# Residue replacements in a minibinder against 5-formyltetrahydrofolate cyclo-ligase

The target is 5-formyltetrahydrofolate cyclo-ligase from Thermoactinomycetaceae.

Target sequence: MSDKRSLRQRLLQVRNQLAPGYMSECSEQICRTLVQLPIFQEAESILFYMPFRNEVDVKPAMNAAWKQGKEVILPKAYPEDRSMRCFRVKDLAELKTGAYGIAEPPEDREREVKPRQIPLVIVPGVAFDREGYRLGYGGGYYDRFFAAQSLNSKRVGVAFPEQIVETVFPEEHDQRMDVIITSHELFTLSSR

Starting binder sequence: MRRIPITGDEIDRLRRAAIERGYAERDAAPVLWEIMEREAERALAAGRDGRVTAEELLEALRRE

The predicted pose of the binder on its target:
């Protein structure tokens, strides 16, 4: 739908114009909220993403998870079928540049984690709406990820305030976040 | 979704206040989240769009 494409283009432009210091401060506030969520504190393992370009920087939350003895899991993208596989990571030094120039874990079968074993997923996006829906970059990676598994995992979207919109034009199979966090707001599902 | 206007700094302050009142560190987050959701729901019912202040949350914590 062209509305999604137009919204994506506009929001990416807005994000590209955010000052680096503002983005850093927002990311710090978001991580402080994130690490205090009961679902974060209870999770034994967490799927994060590696921040790319002007995404919310979740590395402080990854560091907190490691300090608490949790497993930090990161995705490796496979452009051929737009799938993601998940791997445990012990520190950022283990990462290698992947298909999109994003730092990714090495493909190590002993570290691979099945998605249905992951209780909490930290989700990036271009935009989120007030109903909990997410607009991604158009590749469908997270949508496929969530659709391919019978999940009880909690989904936490992280966003700058400017990425919260009235609607992302959700479609029938689009997945909702359980929580969305910005630097000064927390959105939670009341009826899920 | 329920909207709660709060910063990470405010959440940290409330967590520390809970610990000062005698909650174990592991219990502070669940208690804080329960209070936040309850007070946001009360604010919504009062026509305040779910808005609560850190001071209102701190006062609610004192009543626990």
């Amino acid at each position: 739908m062209s509305d999604k494409r137009s919204l994506r283009q506009r929001l990416l432009q807005v994000r590209n114009q955010l000052a680096p210091g503002y983005m850093s401060e927002c990311s710090e506030q978001i991580c402080r909220t994130l690490v205090q969520l009961p679902i974060f504190q209870e999770a034994e393992s967490i799927l994060f993403y590696m921040p790319f370009r002007n995404e919310v920087d979740v590395k402080p939350a990854m560091n907190a998870a490691w300090k608490q003895g949790k497993e930090v899991i990161l995705p490796k993208a496979y452009p051929e079928d737009r799938s993601m596989r998940c791997f445990r990571v012990k520190d950022l030094a283990e990462l290698k540049t992947g298909a999109y120039g994003i730092a990714e874990p090495p493909e190590d079968r002993e570290r691979e984690v099945k998605p249905r074993q992951i209780p909490l997923v930290i989700v990036p996006g271009v935009a989120f709406d007030r109903e909990g829906y997410r607009l991604g970059y158009g590749g469908g990676y997270y949508d496929r990820f969530f659709a391919a598994q019978s999940l009880n995992s909690k989904r936490v979207g992280v966003a700058f305030p400017e990425q919260i919109v009235e609607t992302v034009f959700p479609e029938e199979h689009d997945q909702r976040m359980d929580v969305i966090i910005t630097s000064h707001e927390l959105f939670t599902l009341s009826s899920r | 979704m329920r909207r709660i206007p709060i910063t990470g700094d405010e959440i940290d302050r409330l967590r520390r206040a809970a610990i000062e009142r005698g909650y174990a560190e592991r219990d502070a987050a669940p208690v804080l989240w329960e209070i936040m959701e309850r007070e946001a729901e009360r604010a919504l019912a009062a026509g305040r769009d779910g808005r609560v202040t850190a001071e209102e949350l701190l006062e609610a914590l004192r009543r626990e």

Every effect described here is judged from a modelled interface, so structures and outcomes alike are computed rather than measured.

## The binder's strand and first helix

Round 1 changes binder isoleucine 6 to lysine and arginine 15 to glutamate. Ile6, in the loop after the strand, makes backbone hydrogen bonds with target His184 and Glu185, while Arg15, in the first helix, grazes target Gln36. Predicted binding is much weaker, and the variant cannot be placed reliably. A charge at position 6 may disturb the backbone pairing, although either replacement could be responsible.

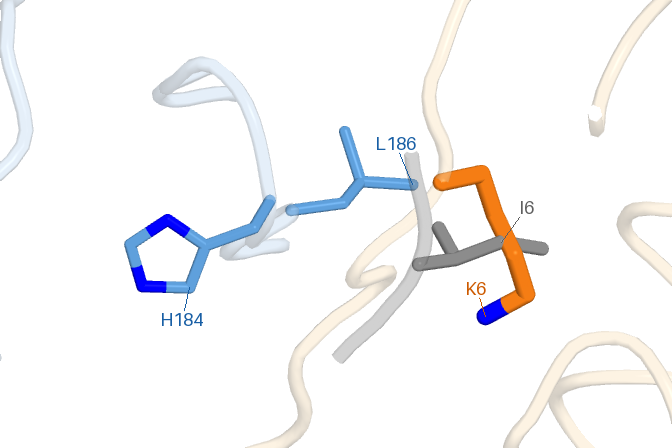
Isoleucine 6 to lysine, laid onto the parent's pose, with the old side chain gray, the new one orange, and target His184 and Leu186 blue. Dashes in these pictures mark polar contacts in a single prediction; the text counts only contacts that most of the models share.

Round 2 changes arginine 3 to phenylalanine and aspartate 9 to threonine. On the strand, Arg3 forms a salt bridge with target Glu185, rests on Phe187 and lies near the like-charged Arg130. In the helix, Asp9 pairs with target Arg32 and hydrogen-bonds to Gln29. The variant comes out behind in the prediction. Phe3 still meets target Phe187, and Thr9 hydrogen-bonds to target Gln29 and Arg32. Losing both salt bridges probably outweighs a new one between binder Asp12 and target Arg32.

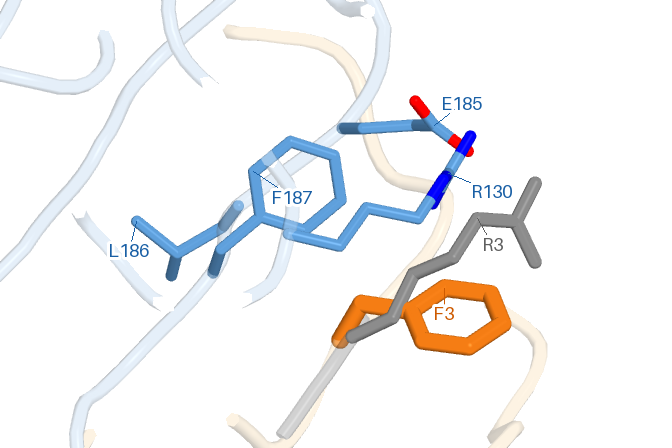
Arginine 3 to phenylalanine, beside target Arg130, Glu185 and Phe187.

Round 3 changes arginine 2 to glutamine and isoleucine 4 to leucine. These strand residues pair with the backbone of target Thr188 and Leu186 and lean on Ser190 and Leu186, respectively. The replacements are predicted to weaken binding greatly, leaving no dependable pose. Isoleucine's beta-branching may help keep the strand extended, but its effect is not isolated.

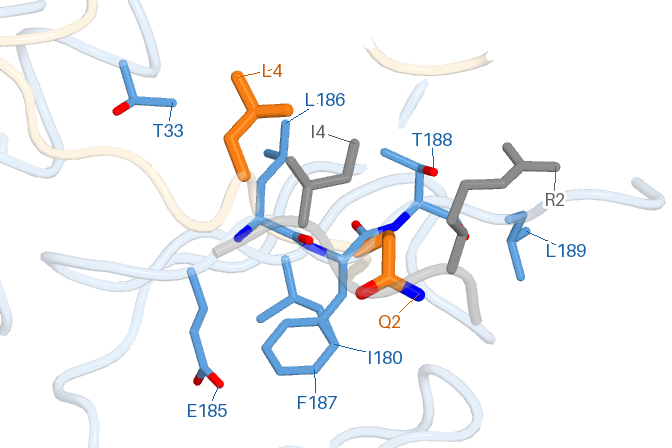
Arginine 2 to glutamine and isoleucine 4 to leucine, overlaid on the parent's pose near target Leu186 and Thr188.

Round 4 changes glycine 8 to threonine and isoleucine 11 to threonine in the first helix. The Gly8 backbone hydrogen-bonds to target Gln29 and Thr33, and Ile11 lies against target Thr33 and Gln36. Predicted binding is far weaker, and the binder's placement is uncertain. Crowding at position 8 and lost nonpolar surface at position 11 are both plausible causes.

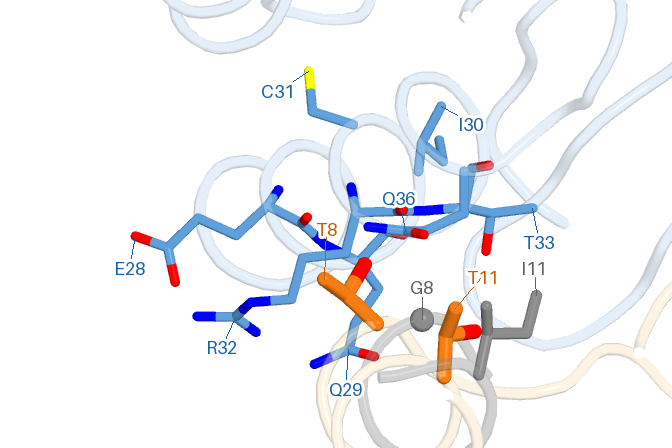
Glycine 8 to threonine and isoleucine 11 to threonine, overlaid on the parent's pose near target Gln29, Thr33 and Gln36.

## The second helix, strand and adjoining loop

Round 5 changes alanine 29 to serine, where the second helix skims target Gln36, Pro38 and Gln41. Predicted binding is essentially unchanged, and alanine stays. Ser29 gains a hydrogen bond to target Gln36, which may merely replace one with water.

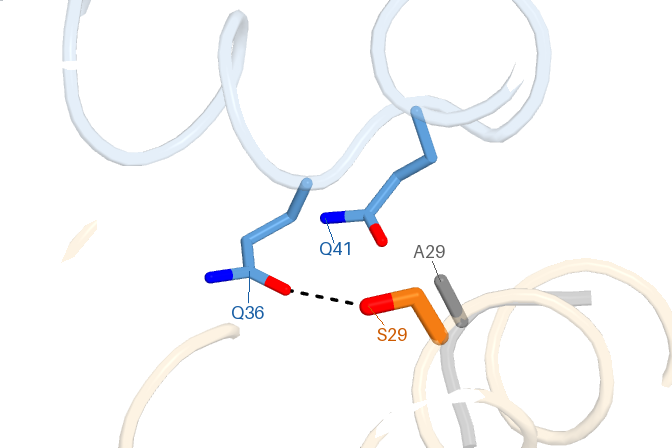
Alanine 29 to serine, beside target Gln36 and Gln41.

Round 6 changes arginine 2 to phenylalanine, at the strand's contact with target Thr188 and Ser190. The variant comes out about level in the prediction and is set aside. Phe2 preserves the backbone pairing and rests on both residues, suggesting that arginine's charge is dispensable here. Binder Met1 loses its backbone bond to target Arg130 without evident cost.

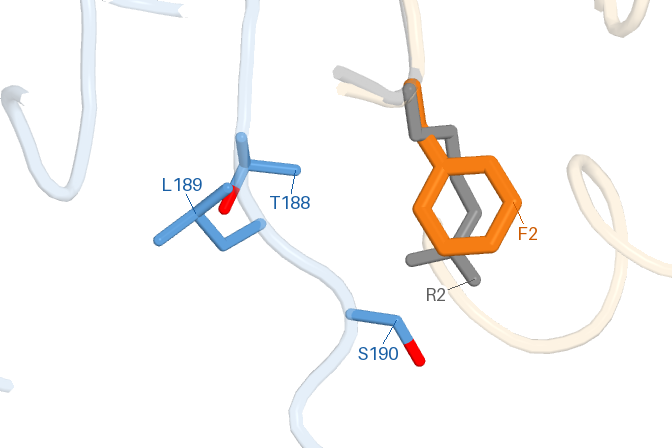
Arginine 2 to phenylalanine, beside target Thr188, Leu189 and Ser190.

Round 7 changes threonine 7 to histidine, where the loop sits against target His184. Predicted binding is much weaker. His7 retains that contact and hydrogen-bonds to the backbone of target Ser183, but binder Gly8 loses its bond to target Thr33, and binder Met1 its backbone bond to target Arg130 and its contact with Ile180. The larger ring may shift the segments on either side.

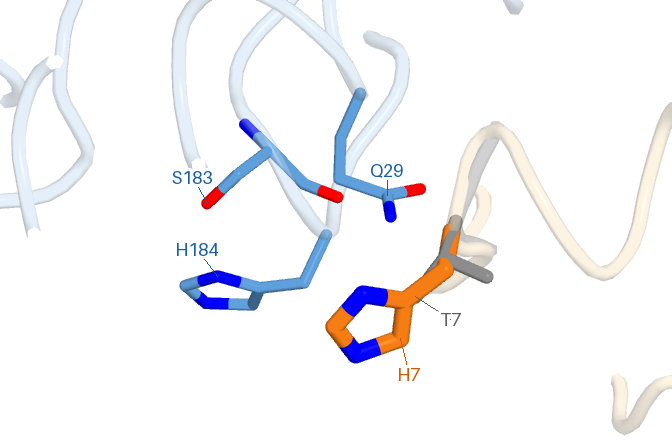
Threonine 7 to histidine, beside target Ser183 and His184.

Round 8 changes proline 5 to leucine, at a strand position only lightly touching target His184 and Glu185. This is predicted to strengthen binding, and the variant becomes the parent sequence for subsequent replacements. Leu5 takes over packing against target Glu185 from binder Arg3, and binder Asp12 gains a hydrogen bond to target Gln36. Leucine probably helps through its longer reach and greater suitability for a strand.

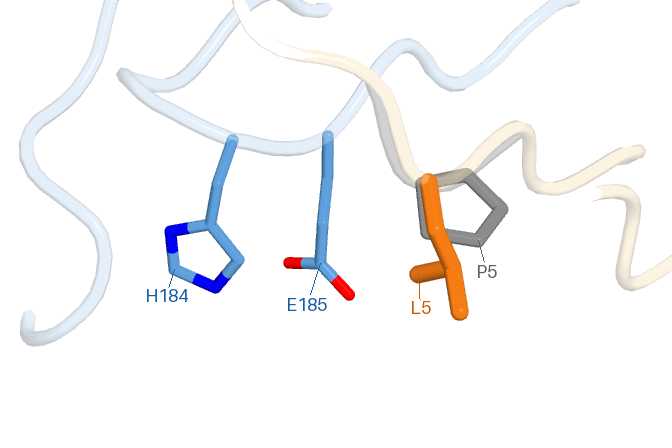
Proline 5 to leucine, beside target His184 and Glu185.

Round 9 repeats alanine 29 to serine in the new parent sequence, where Ala29 still skims target Gln36, Pro38 and Gln41. Predicted binding hardly moves, so alanine remains. Ser29 hydrogen-bonds to target Gln36 and Gln41 while binder Asp12 loses its bond to target Gln36, perhaps an even exchange.

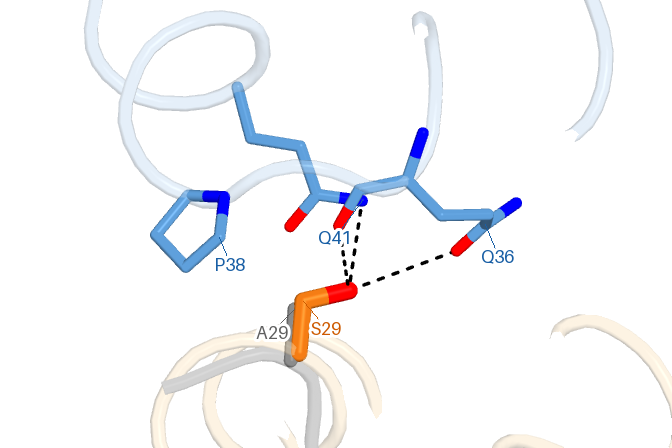
Alanine 29 to serine, beside target Gln36, Pro38 and Gln41.

Round 10 changes glutamate 37 to isoleucine, at a second-helix position that scarcely reaches target Ser191. The variant comes out ahead in the prediction and is carried forward. Ile37 settles against target Ser191, and binder Arg2 now also packs against target Thr188. A nonpolar side chain may fit beside the target's tail more readily than a hydrated carboxylate.

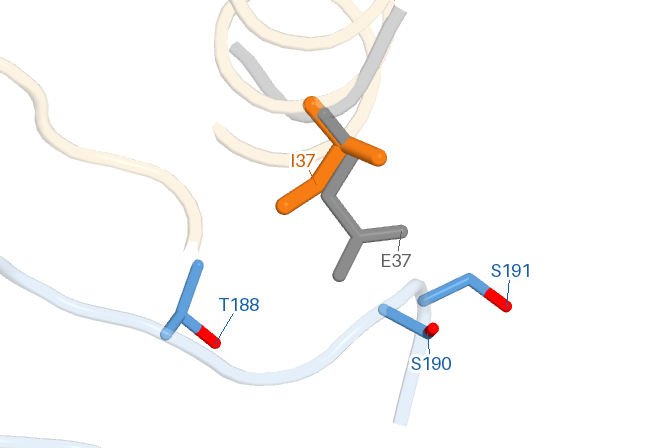
Glutamate 37 to isoleucine, beside target Thr188, Ser190 and Ser191.

## The junction of strand and helix

Round 11 changes isoleucine 6 to tyrosine and glycine 8 to glutamate. Both bond through their backbones, Ile6 to target His184 and Glu185, and Gly8 to target Gln29 and Thr33. Predicted binding is far weaker, and no trustworthy complex emerges. The larger side chains may obstruct the close approach these bonds require.

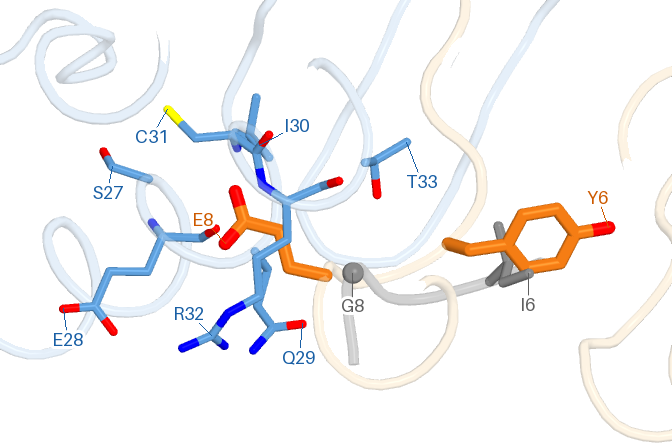
Isoleucine 6 to tyrosine and glycine 8 to glutamate, overlaid on the parent's pose near target Gln29 and Thr33.

Round 12 changes isoleucine 4 to glutamate and isoleucine 6 to histidine, along the stretch paired with target His184 through Leu186. The variant falls far behind in the prediction, and its contacts cannot be assigned with confidence. Polar side chains probably suit the surface around target Leu186 poorly.

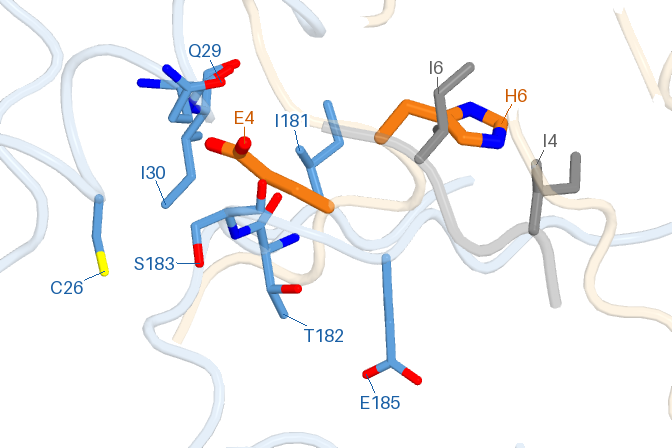
Isoleucine 4 to glutamate and isoleucine 6 to histidine, overlaid on the parent's pose near target Ile30, Ile181 and Glu185.

Round 13 changes threonine 7 to glutamine at the contact with target His184. Predicted binding is weaker. Gln7 touches the same residue, so the contacts offer no explanation. Together with the histidine result, this suggests that the loop prefers threonine's compact shape.

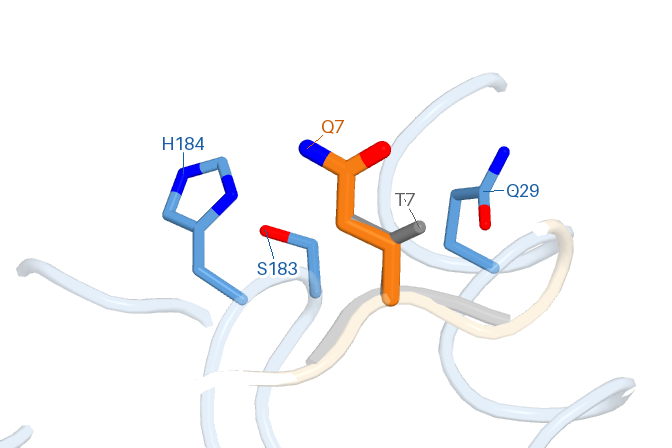
Threonine 7 to glutamine, beside target Gln29, Ser183 and His184.

## The helical contacts and amino terminus

Round 14 changes glycine 8 to proline and proline 30 to arginine. Gly8 bonds to target Gln29 and Thr33, while Pro30, in the second helix, brushes target Pro38. Predicted binding is stronger, and both replacements enter the parent sequence. Pro8 lies against target Gln29 and Arg32. Arg30 rests on target Pro38, forms a salt bridge with Glu42 and hydrogen-bonds to the Arg192 backbone.

Elsewhere, binder Ala29 and Trp33 gain packing against target Pro38 and Val179, respectively. Packing against target Leu186 passes from binder Ile4 to Ile6, and binder Asp9 loses its bonds to target Gln29. Proline may steady the start of the helix while arginine adds a complementary charge, but their contributions cannot be separated.

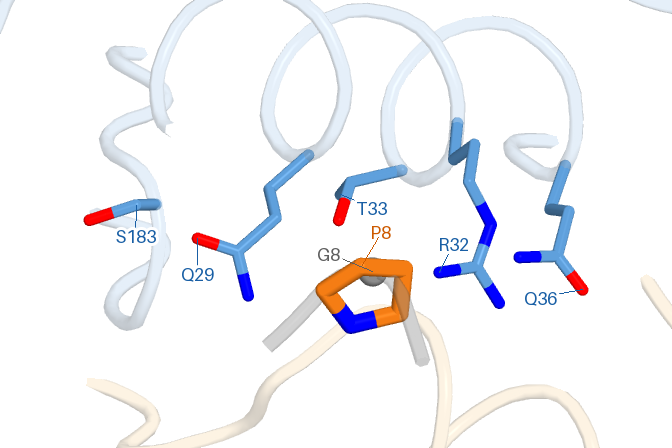
Glycine 8 to proline, beside target Gln29, Arg32 and Thr33.

Round 15 changes aspartate 12 to alanine, where the first helix grazes target Gln36. Predicted binding stays much the same, and aspartate is retained. Ala12 bonds to target Gln36 through its backbone, so the acidic side chain appears to matter little.

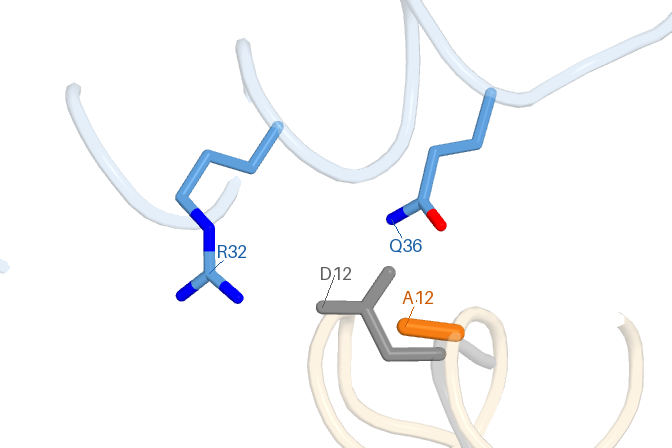
Aspartate 12 to alanine, beside target Arg32 and Gln36.

Round 16 changes alanine 29 to tyrosine and arginine 30 to proline. Both old residues rest on target Pro38, and Arg30 also engages target Glu42 and Arg192. The pair is predicted to weaken binding. Tyr29 meets target Gln36, Pro30 only brushes target Pro38, and binder Trp33 leaves target Val179. Losing arginine's interactions is a likely cause, though tyrosine's bulk may contribute.

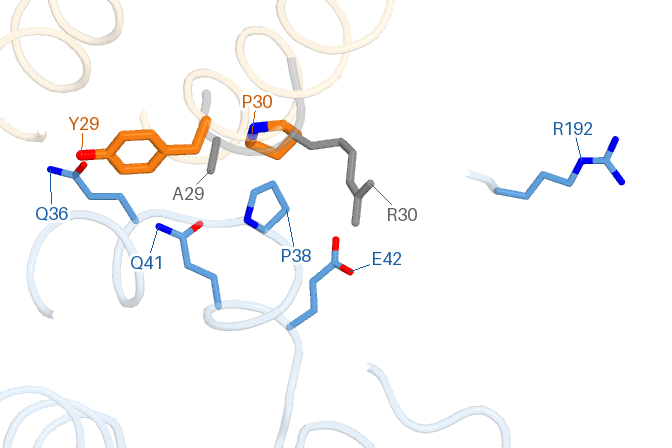
Alanine 29 to tyrosine and arginine 30 to proline, beside target Gln36, Pro38, Glu42 and Arg192.

Round 17 changes methionine 1 to leucine and proline 8 to glutamate. Met1 nestles among target Arg130 to Gly132 and Phe187 to Leu189, and Pro8 lies against target Gln29 and Arg32. Predicted binding is much weaker. Leu1 reaches only target Leu189. Glu8 keeps proline's partners and adds target Thr33 and Gln36, but binder Asp9 loses its salt bridge, and binder Ala29 and Arg30 no longer rest on target Pro38. Leucine may fill methionine's site poorly, or glutamate may displace the helices.

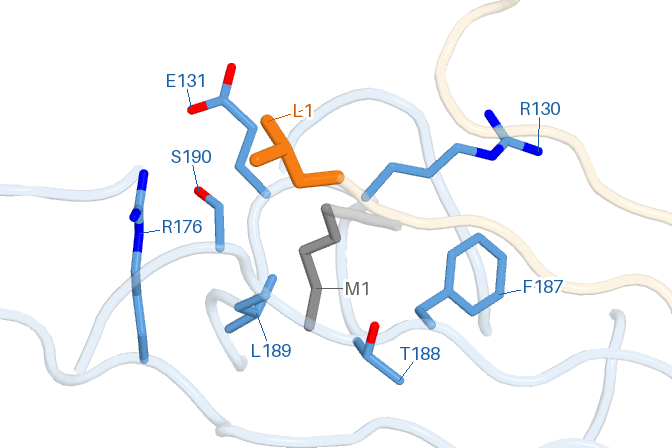
Methionine 1 to leucine, beside target Arg130, Phe187 and Leu189.

## The interface as a whole

The best design comes from round 14 and combines proline 5 to leucine, glycine 8 to proline, proline 30 to arginine and glutamate 37 to isoleucine. Its predicted binding is much stronger than that of the starting binder, and its interface is modelled with confidence.

Final binder sequence: MRRILITPDEIDRLRRAAIERGYAERDAARVLWEIMIREAERALAAGRDGRVTAEELLEALRRE

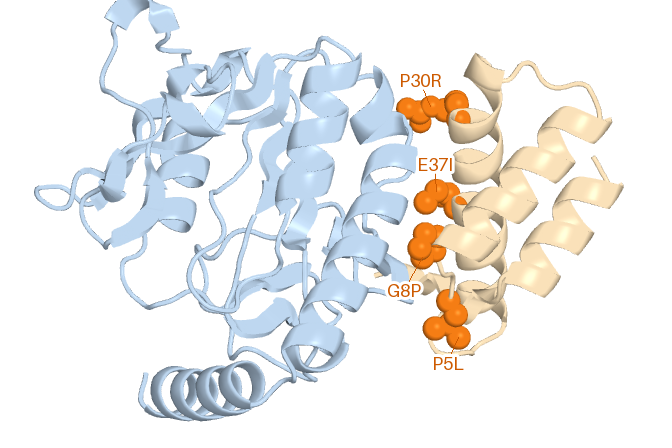
The final complex, with the target pale blue, the binder pale orange and side chains that differ from the start as orange spheres.

The predictions favor a binder strand paired with the target's backbone from His184 to Thr188. That segment does best with a long, flexible Met1, aliphatic residues at positions 4 to 6 and a compact Thr7, followed by proline or glycine at position 8. Complementary charges link binder Arg3, Asp9 and Arg30 to target Glu185, Arg32 and Glu42, respectively. Nonpolar side chains complete the interface, with binder Ile11 on target Thr33, Trp33 on target Leu37 and Pro38, and Ile37 on target Ser191.

Phenylalanine at binder position 2, alanine at 12 and serine at 29 are tolerated without predicted gain. The predictions discourage longer side chains at position 7. Less certainly, because these replacements come in pairs, they also discourage polar or aromatic residues at 6, glutamate at 4, threonine or glutamate at 8, and removal of the salt bridges.